Interviewer: The target is a DUF4258 domain-containing protein, with this sequence: MHFTGVKVFSATKAKEREELGDHVTRWLRSNADLEVVDRVVRQSSDNEFHCLTIVLFYRERGAA

The starting binder is a nanobody of 124 residues: ELQLVESGGGLVQAGGSLTVSCAASGRTSNLGYLGWSRQAPGKERELVAGILIGDIIFYADSVKGRFTISRDNAKNTLYLQMNSLKPEDTAMYYCAALYAGIGVDVGVGAIKYWGQGTQVTVSG

Modelled complex:
Amino acid sequence: MHFTGVKVFSATKAKEREELGDHVTRWLRSNADLEVVDRVVRQSSDNEFHCLTIVLFYRERGAA
Amino acid sequence: ELQLVESGGGLVQAGGSLTVSCAASGRTSNLGYLGWSRQAPGKERELVAGILIGDIIFYADSVKGRFTISRDNAKNTLYLQMNSLKPEDTAMYYCAALYAGIGVDVGVGAIKYWGQGTQVTVSG
Repeated sequence: MHFTGVKVFSATKAKEREELGDHVTRWLRSNADLEVVDRVVRQSSDNEFHCLTIVLFYRERGAA
Repeated sequence: ELQLVESGGGLVQAGGSLTVSCAASGRTSNLGYLGWSRQAPGKERELVAGILIGDIIFYADSVKGRFTISRDNAKNTLYLQMNSLKPEDTAMYYCAALYAGIGVDVGVGAIKYWGQGTQVTVSG
């Protein structure tokens, strides 16, 4: 899928992870002229940390 | 201050291969994005490939299967191996970076650190 940009949201603290969906939603609302054409969600952890990463691949919304 | 210097560009025949390199110096820790963009004559700069936080790698559709991005953290060097080159791959290739943070955007207009570029010309 063709894309012109990538937006990355990541969080390692529990409070930040709980709020990550709100950050994504606010970004989408503030960027309605962009079309998300793919997404990747990654969860990683080690002995001390859990990291949640959301990657959105986007392009400028075309006339069609 | 983060500095990026590309090298390895040149003239190559269609179907050939070339590797470009990007040496990063200065404050190289905490990068959320390190990648390649390119600009062909008369066109806007476009994303080619990138390495994101969490070792997530992406490629533009036009180069998938032909280009491979990699990095050597010990040398602070980013590489782009380009195979099966086509005349439409002719462009100035720029190394680009952003520091990590909440909500990192790697659209071309949002990228803050750029190298000077290395020219790749594919003939034939």

Where do the two meet?

Designer: Mostly along the target's strands. All structures and binding effects here are computed estimates, and none has been tested by experiment. Residues are numbered sequentially along each chain, not by an antibody scheme.

The binder's CDR3 forms backbone hydrogen bonds from G103, V104 and V106 to target K7, V8 and V6, respectively, while its D105 meets target K7 and Y58. In CDR2, L52, I56 and F58 cover a largely hydrophobic surface that includes target F3, V6, V8, V55 and F57. Framework residues L47 and D61 touch the target's N-terminal stretch. Each variant is compared with the template, meaning the best design so far.

Interviewer: What does L52->N do in CDR2?

Designer: It gives a poorer predicted binder. The leucine rests against target V8 and V55, whereas the asparagine variant cannot be placed on the target with confidence. A polar amide probably suits those valines badly, though there are no reliable new contacts to confirm that.

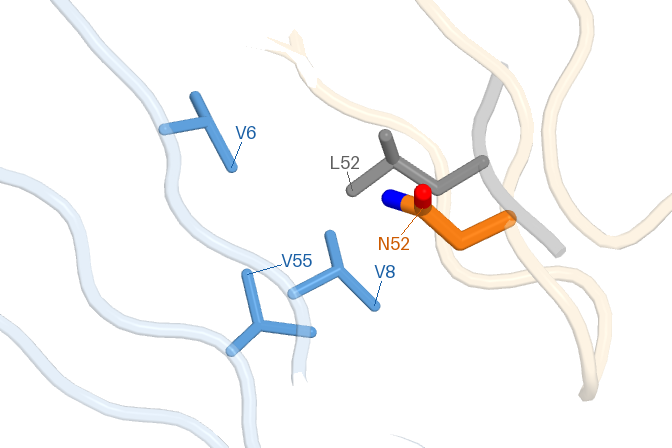
L52->N beside target V6, V8 and V55, with the old side chain in gray, the new one in orange and target residues in blue. Each close-up shows one of several predicted models, with close polar atoms joined by dashes; the description keeps to bonds found in a majority of the models.

Interviewer: And reversing a charge in CDR3, with K112->D?

Designer: That is predicted to be neutral. The lysine has no stable contact with the target, which may explain the tolerance. The variant's placement is uncertain, however, so I can't say what the aspartate does.

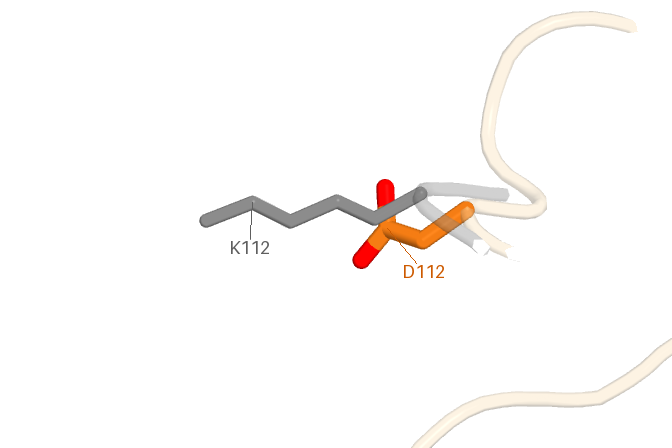
K112->D, with no target residue near enough to be drawn.

Interviewer: What about L52->I?

Designer: It scores about level with the template, which remains the starting design. Isoleucine keeps the leucine's hydrophobic contacts with target V8 and V55. Elsewhere, binder I56 reaches target V40, G101 hydrogen-bonds to target S10, and I102 touches target E16, without a clear net benefit.

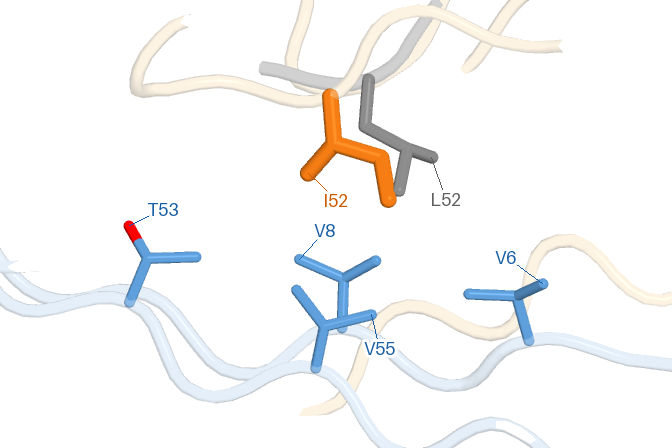
L52->I with target V6, V8, T53 and V55.

Interviewer: How does V104->W fare in CDR3?

Designer: Predicted binding is essentially unchanged. Tryptophan preserves the backbone pairing with target V8 and adds packing against V8 and S10. Binder I102 gains a backbone hydrogen bond with target S10, while G103 loses its bond to target K7. The gains and the loss may offset each other.

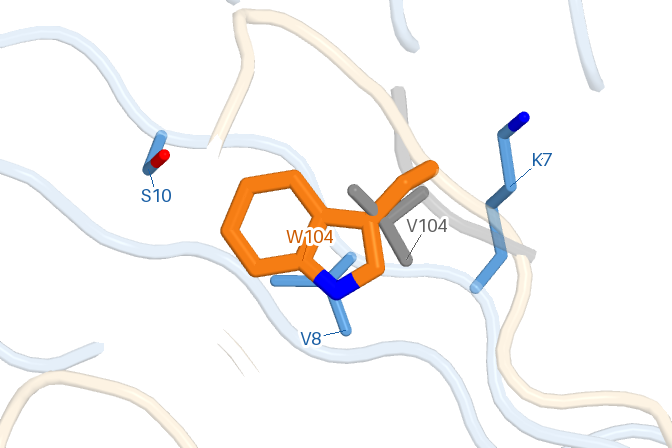
V104->W with target K7, V8 and S10.

Interviewer: What happens next door, with G103->E?

Designer: This variant is predicted to bind far more tightly, and it becomes the template. Glycine offers only a backbone hydrogen bond to target K7. Glutamate lies against target K7 and F9, forms a salt bridge with that lysine, and hydrogen-bonds to H23 on a target helix.

Its methylene groups can pack while its carboxylate reaches polar partners, which plausibly accounts for the gain. The neighboring loop also engages more: binder G101 and I102 form backbone hydrogen bonds to target S10, and I102 contacts target E16.

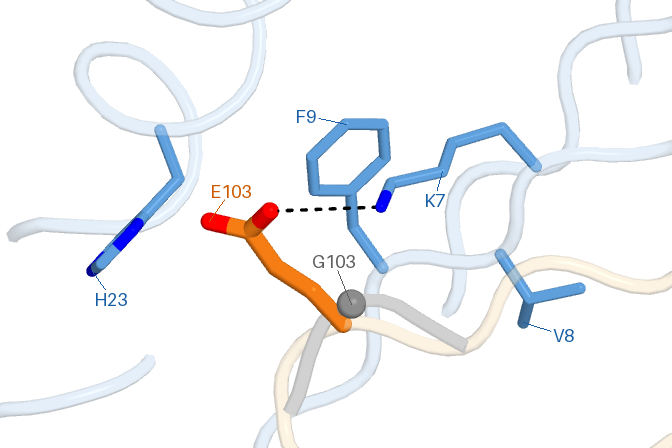
G103->E with target K7, V8, F9 and H23.

Interviewer: CDR2 has a glycine too. What does G54->Q do?

Designer: The predicted effect is positive, so Q54 joins E103 in the template. The glycine has no lasting target contact, but glutamine reaches target C51 and hydrogen-bonds to target T53. Binder I53 also settles against that threonine. The long, polar side chain seems to extend the CDR2 interface.

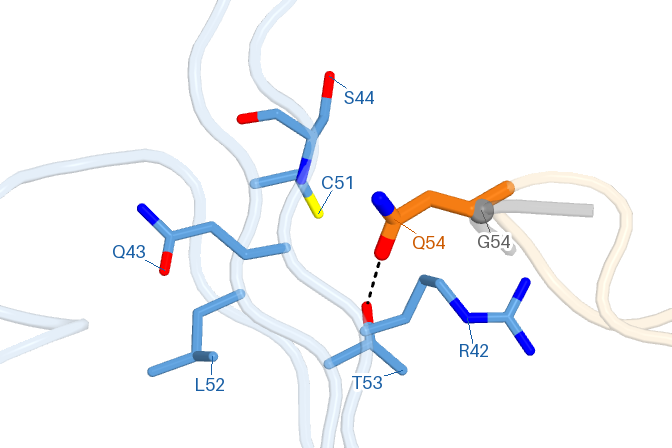
G54->Q with target R42, Q43, S44, C51, L52 and T53.

Interviewer: And F58->L, also in CDR2?

Designer: It scores far below the template. Leucine touches the same target residues as phenylalanine, namely F3, V6 and F57, so the contact partners alone don't explain the drop. My inference is that an aromatic ring fills the space by those two target phenylalanines better than a smaller aliphatic group does.

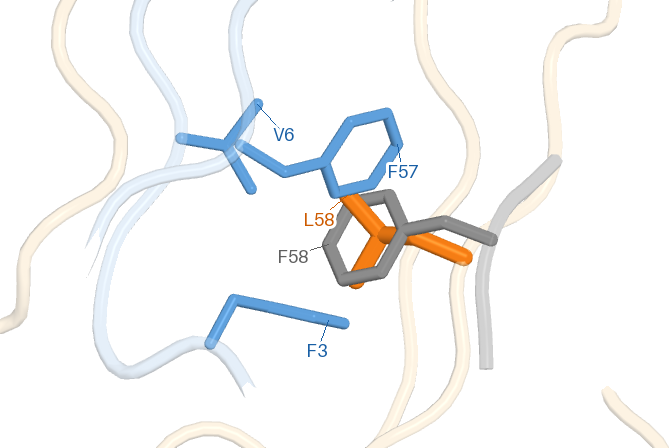
F58->L with target F3, V6 and F57.

Interviewer: What is the outcome of V106->Q in CDR3?

Designer: It is predicted to be strongly deleterious. Valine both pairs its backbone with target V6 and nestles against that residue. With glutamine, the model finds no dependable arrangement of the complex. A polar group at this hydrophobic spot may unsettle the strand pairing.

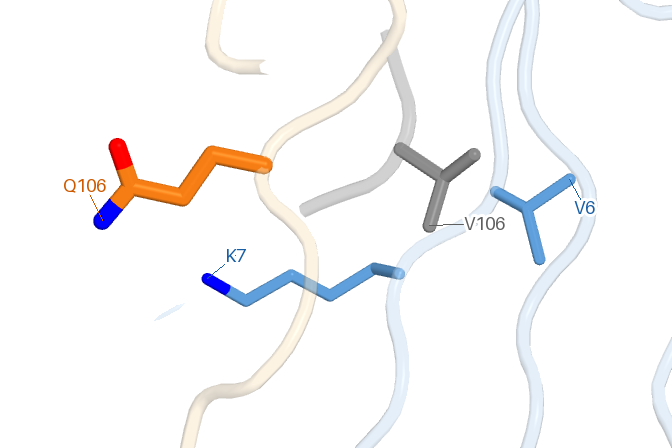
V106->Q laid onto the earlier design's pose, with target V6 and K7.

Interviewer: How about exchanging isomers in CDR2, with I53->L?

Designer: The result is a much poorer predicted binder. In the template, isoleucine touches target S10 and T53, and leucine keeps only T53. Binder Q54 loses its contacts with target C51 and T53, and I102 loses target E16. A new salt bridge between binder D55 and target R42 doesn't make up the difference. Isoleucine's branching close to the backbone may help position its neighbors.

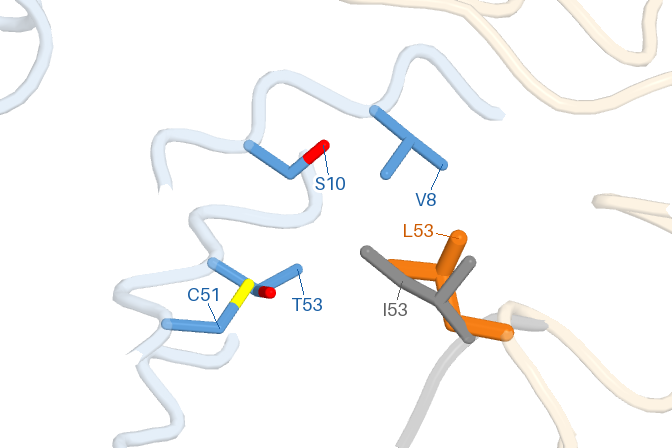
I53->L with target V8, S10, C51 and T53.

Interviewer: What does L52->V do?

Designer: That variant is predicted to bind far more weakly. Valine retains target V8 but no longer reaches V55. Again, binder Q54 loses target C51 and T53 as D55 pairs with target R42. Since isoleucine is tolerated here in the starting design, the likely problem is valine's shorter reach rather than its branching.

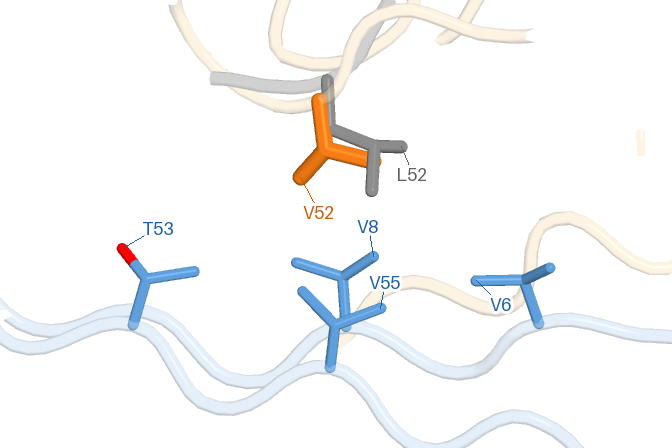
L52->V with target V6, V8, T53 and V55.

Interviewer: And V106->I?

Designer: It makes no appreciable difference to predicted binding, and valine stays. Isoleucine maintains both the backbone pairing and the packing with target V6. Taken with the glutamine result, this suggests that the position has room for another carbon if the side chain stays hydrophobic and suited to a strand.

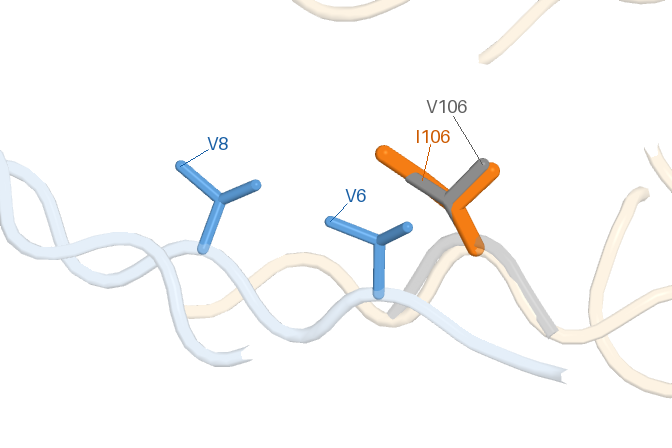
V106->I with target V6 and V8.

Interviewer: What happens with E103->L?

Designer: The predicted effect is strongly negative. Leucine still lies against target K7 and F9, but it cannot form the salt bridge to K7 or the hydrogen bond to target H23. That points to the carboxylate, more than simple bulk, as the source of glutamate's advantage.

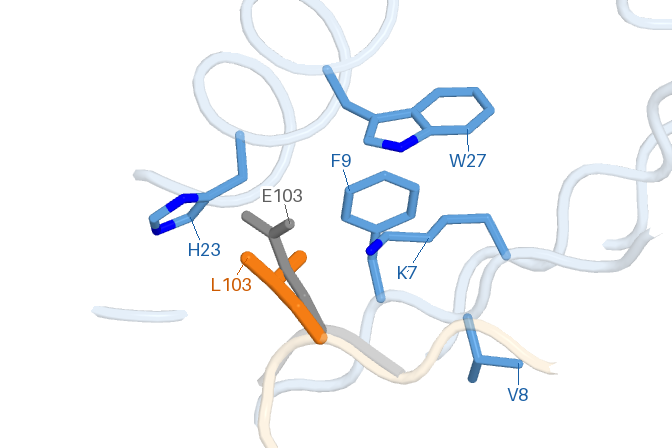
E103->L with target K7, V8, F9, H23 and W27.

Interviewer: Further along CDR3, how does G107->N fare?

Designer: It is predicted to be beneficial, and the template now carries N107 along with Q54 and E103. Glycine only grazes target T4, G5, V6 and Y58, whereas asparagine makes a hydrogen bond to that tyrosine. Binder L47 loses target F3 and G5, and I102 loses target E16, so the new polar contact appears to outweigh that packing.

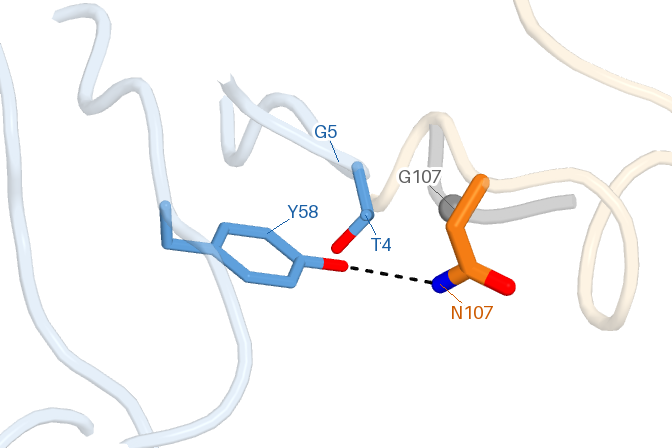
G107->N with target T4, G5 and Y58.

Interviewer: What does L52->V do on this template?

Designer: It scores below this one too. Valine again keeps target V8 and gives up V55. Binder I53 trades target T53 for V8, and Q54 loses target C51 and T53. The loss of the Q54 contacts in both backgrounds suggests that binder L52 helps seat this part of CDR2.

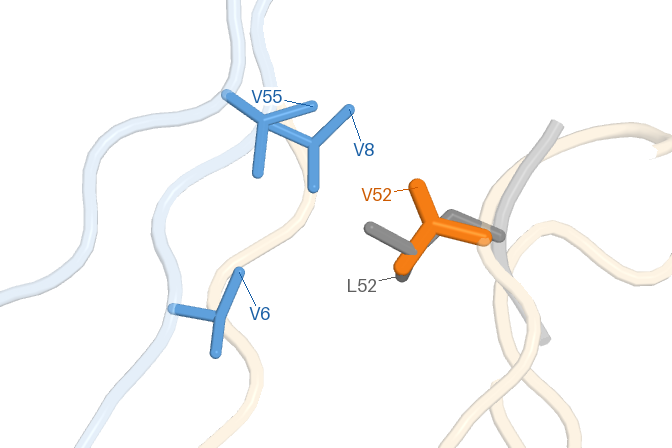
L52->V with target V6, V8 and V55.

Interviewer: What about Y59->I, at the end of CDR2?

Designer: The predicted effect is neutral. Tyrosine makes only glancing contact with target F3, and so does isoleucine, so the aromatic ring seems to contribute little.

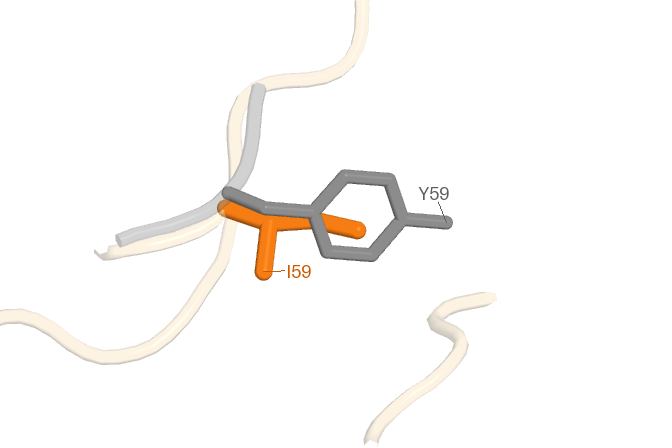
Y59->I, with no target residue close enough to show.

Interviewer: And removing that side chain, with Y59->G?

Designer: It scores about the same as the template. The marginal contact with target F3 persists even with glycine, which suggests that it doesn't depend on the side chain.

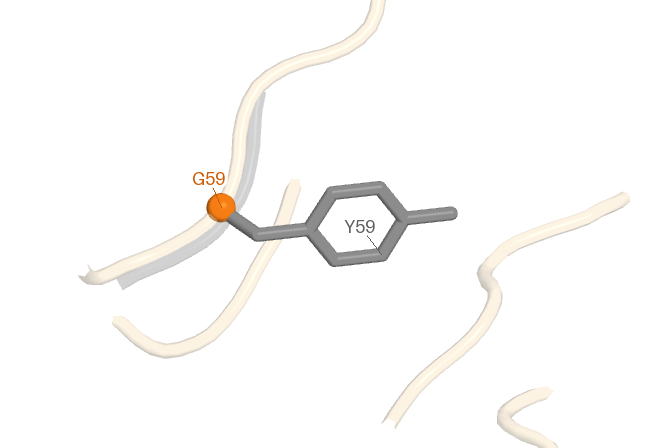
Y59->G, with no target residue within drawing range.

Interviewer: How does I56->W do in CDR2?

Designer: It is predicted to bind more weakly. Isoleucine sits against target R42, T53 and V55. Tryptophan keeps R42 and reaches target V40 but leaves T53 and V55, and binder I53 also loses target T53. The large ring probably cannot fit where the compact side chain does.

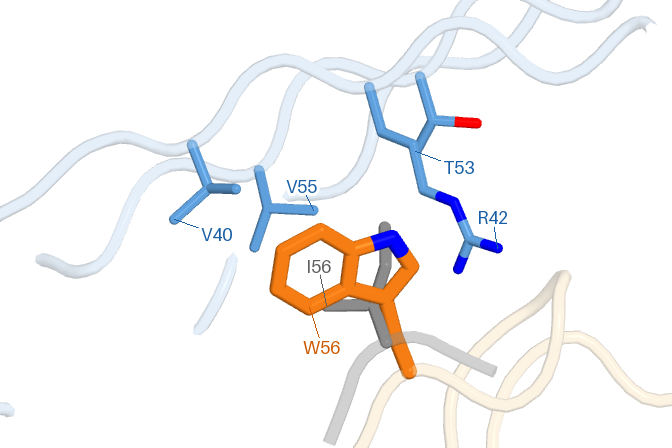
I56->W with target V40, R42, T53 and V55.

Interviewer: What about Y59->M?

Designer: Predicted binding stays about where it is, and the template keeps tyrosine. Methionine likewise just brushes target F3. With such different replacements tolerated, this position looks peripheral to the interface.

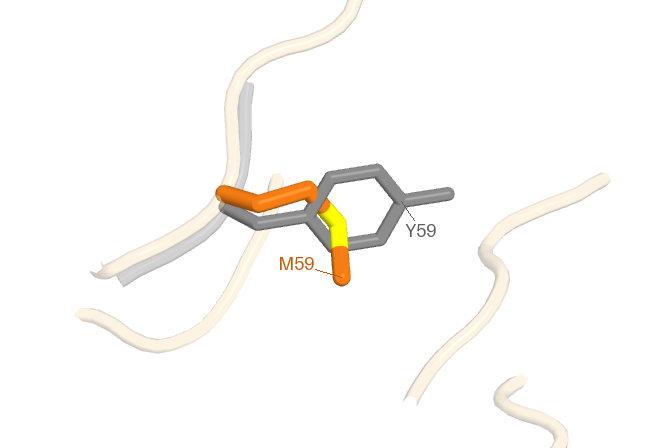
Y59->M, with no target residue near enough to appear.

Interviewer: And D105->Y in CDR3?

Designer: That mutation is predicted to be deleterious. Aspartate contacts target K7 and Y58 and hydrogen-bonds to the latter. Tyrosine still touches both and adds packing and a hydrogen bond with target W27, but the bond to Y58 goes, as does binder V106's packing against target V6. Those losses, perhaps with the removal of a negative charge near the lysine, seem to cost more than the new contact returns.

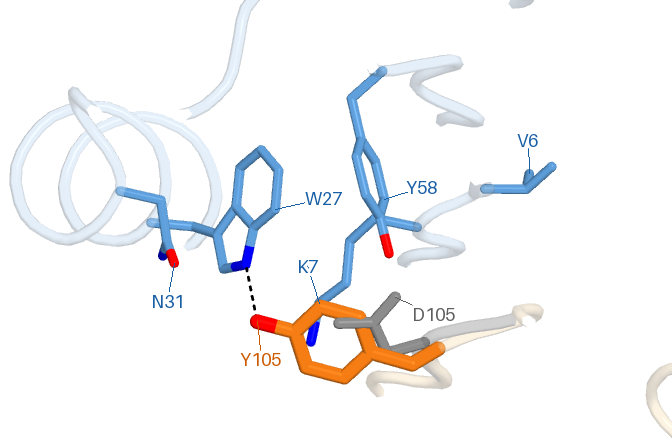
D105->Y with target V6, K7, W27, N31 and Y58.

Interviewer: Which design comes out best overall?

Designer: The one carrying G54->Q + G103->E + G107->N. It is a far better predicted binder than the start, and its interface is modeled with confidence. Its sequence is: ELQLVESGGGLVQAGGSLTVSCAASGRTSNLGYLGWSRQAPGKERELVAGILIQDIIFYADSVKGRFTISRDNAKNTLYLQMNSLKPEDTAMYYCAALYAGIEVDVNVGAIKYWGQGTQVTVSG

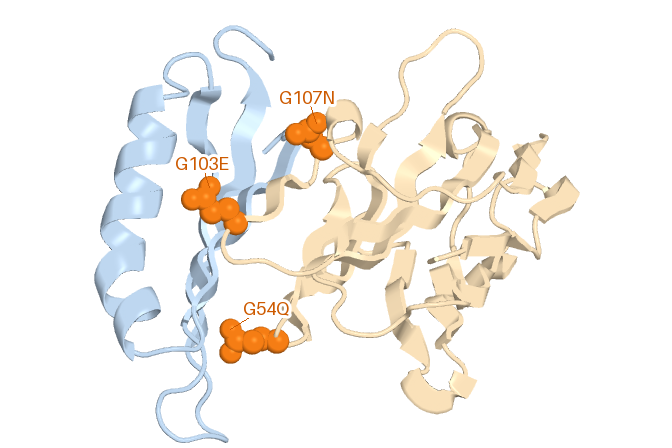
The whole final complex, with the target in pale blue, the binder in pale orange and the side chains that differ from the start as orange spheres.

Interviewer: So what does this target want from a binder?

Designer: The predictions favor a CDR3 whose backbone pairs with the target strand at V6, V8 and S10, with polar side chains finding partners alongside. That means glutamate at binder 103 for target K7 and H23, and aspartate at 105 and asparagine at 107 for target Y58. Valine or isoleucine suits binder 106.

In CDR2, they favor closely fitted hydrophobic residues: leucine at 52, or possibly isoleucine, to span target V8 and V55; isoleucines at 53 and 56; and phenylalanine at 58 against target F3, V6 and F57. Glutamine at 54 adds a hydrogen bond to target T53. Binder 59 looks permissive, as do 104 and 112 on thinner evidence.

The predictions argue against polar amides at binder 52 or 106, smaller side chains at 52 or 58, shifted branching at 53, a bulky ring at 56, and giving up the acidic residues at 103 or 105.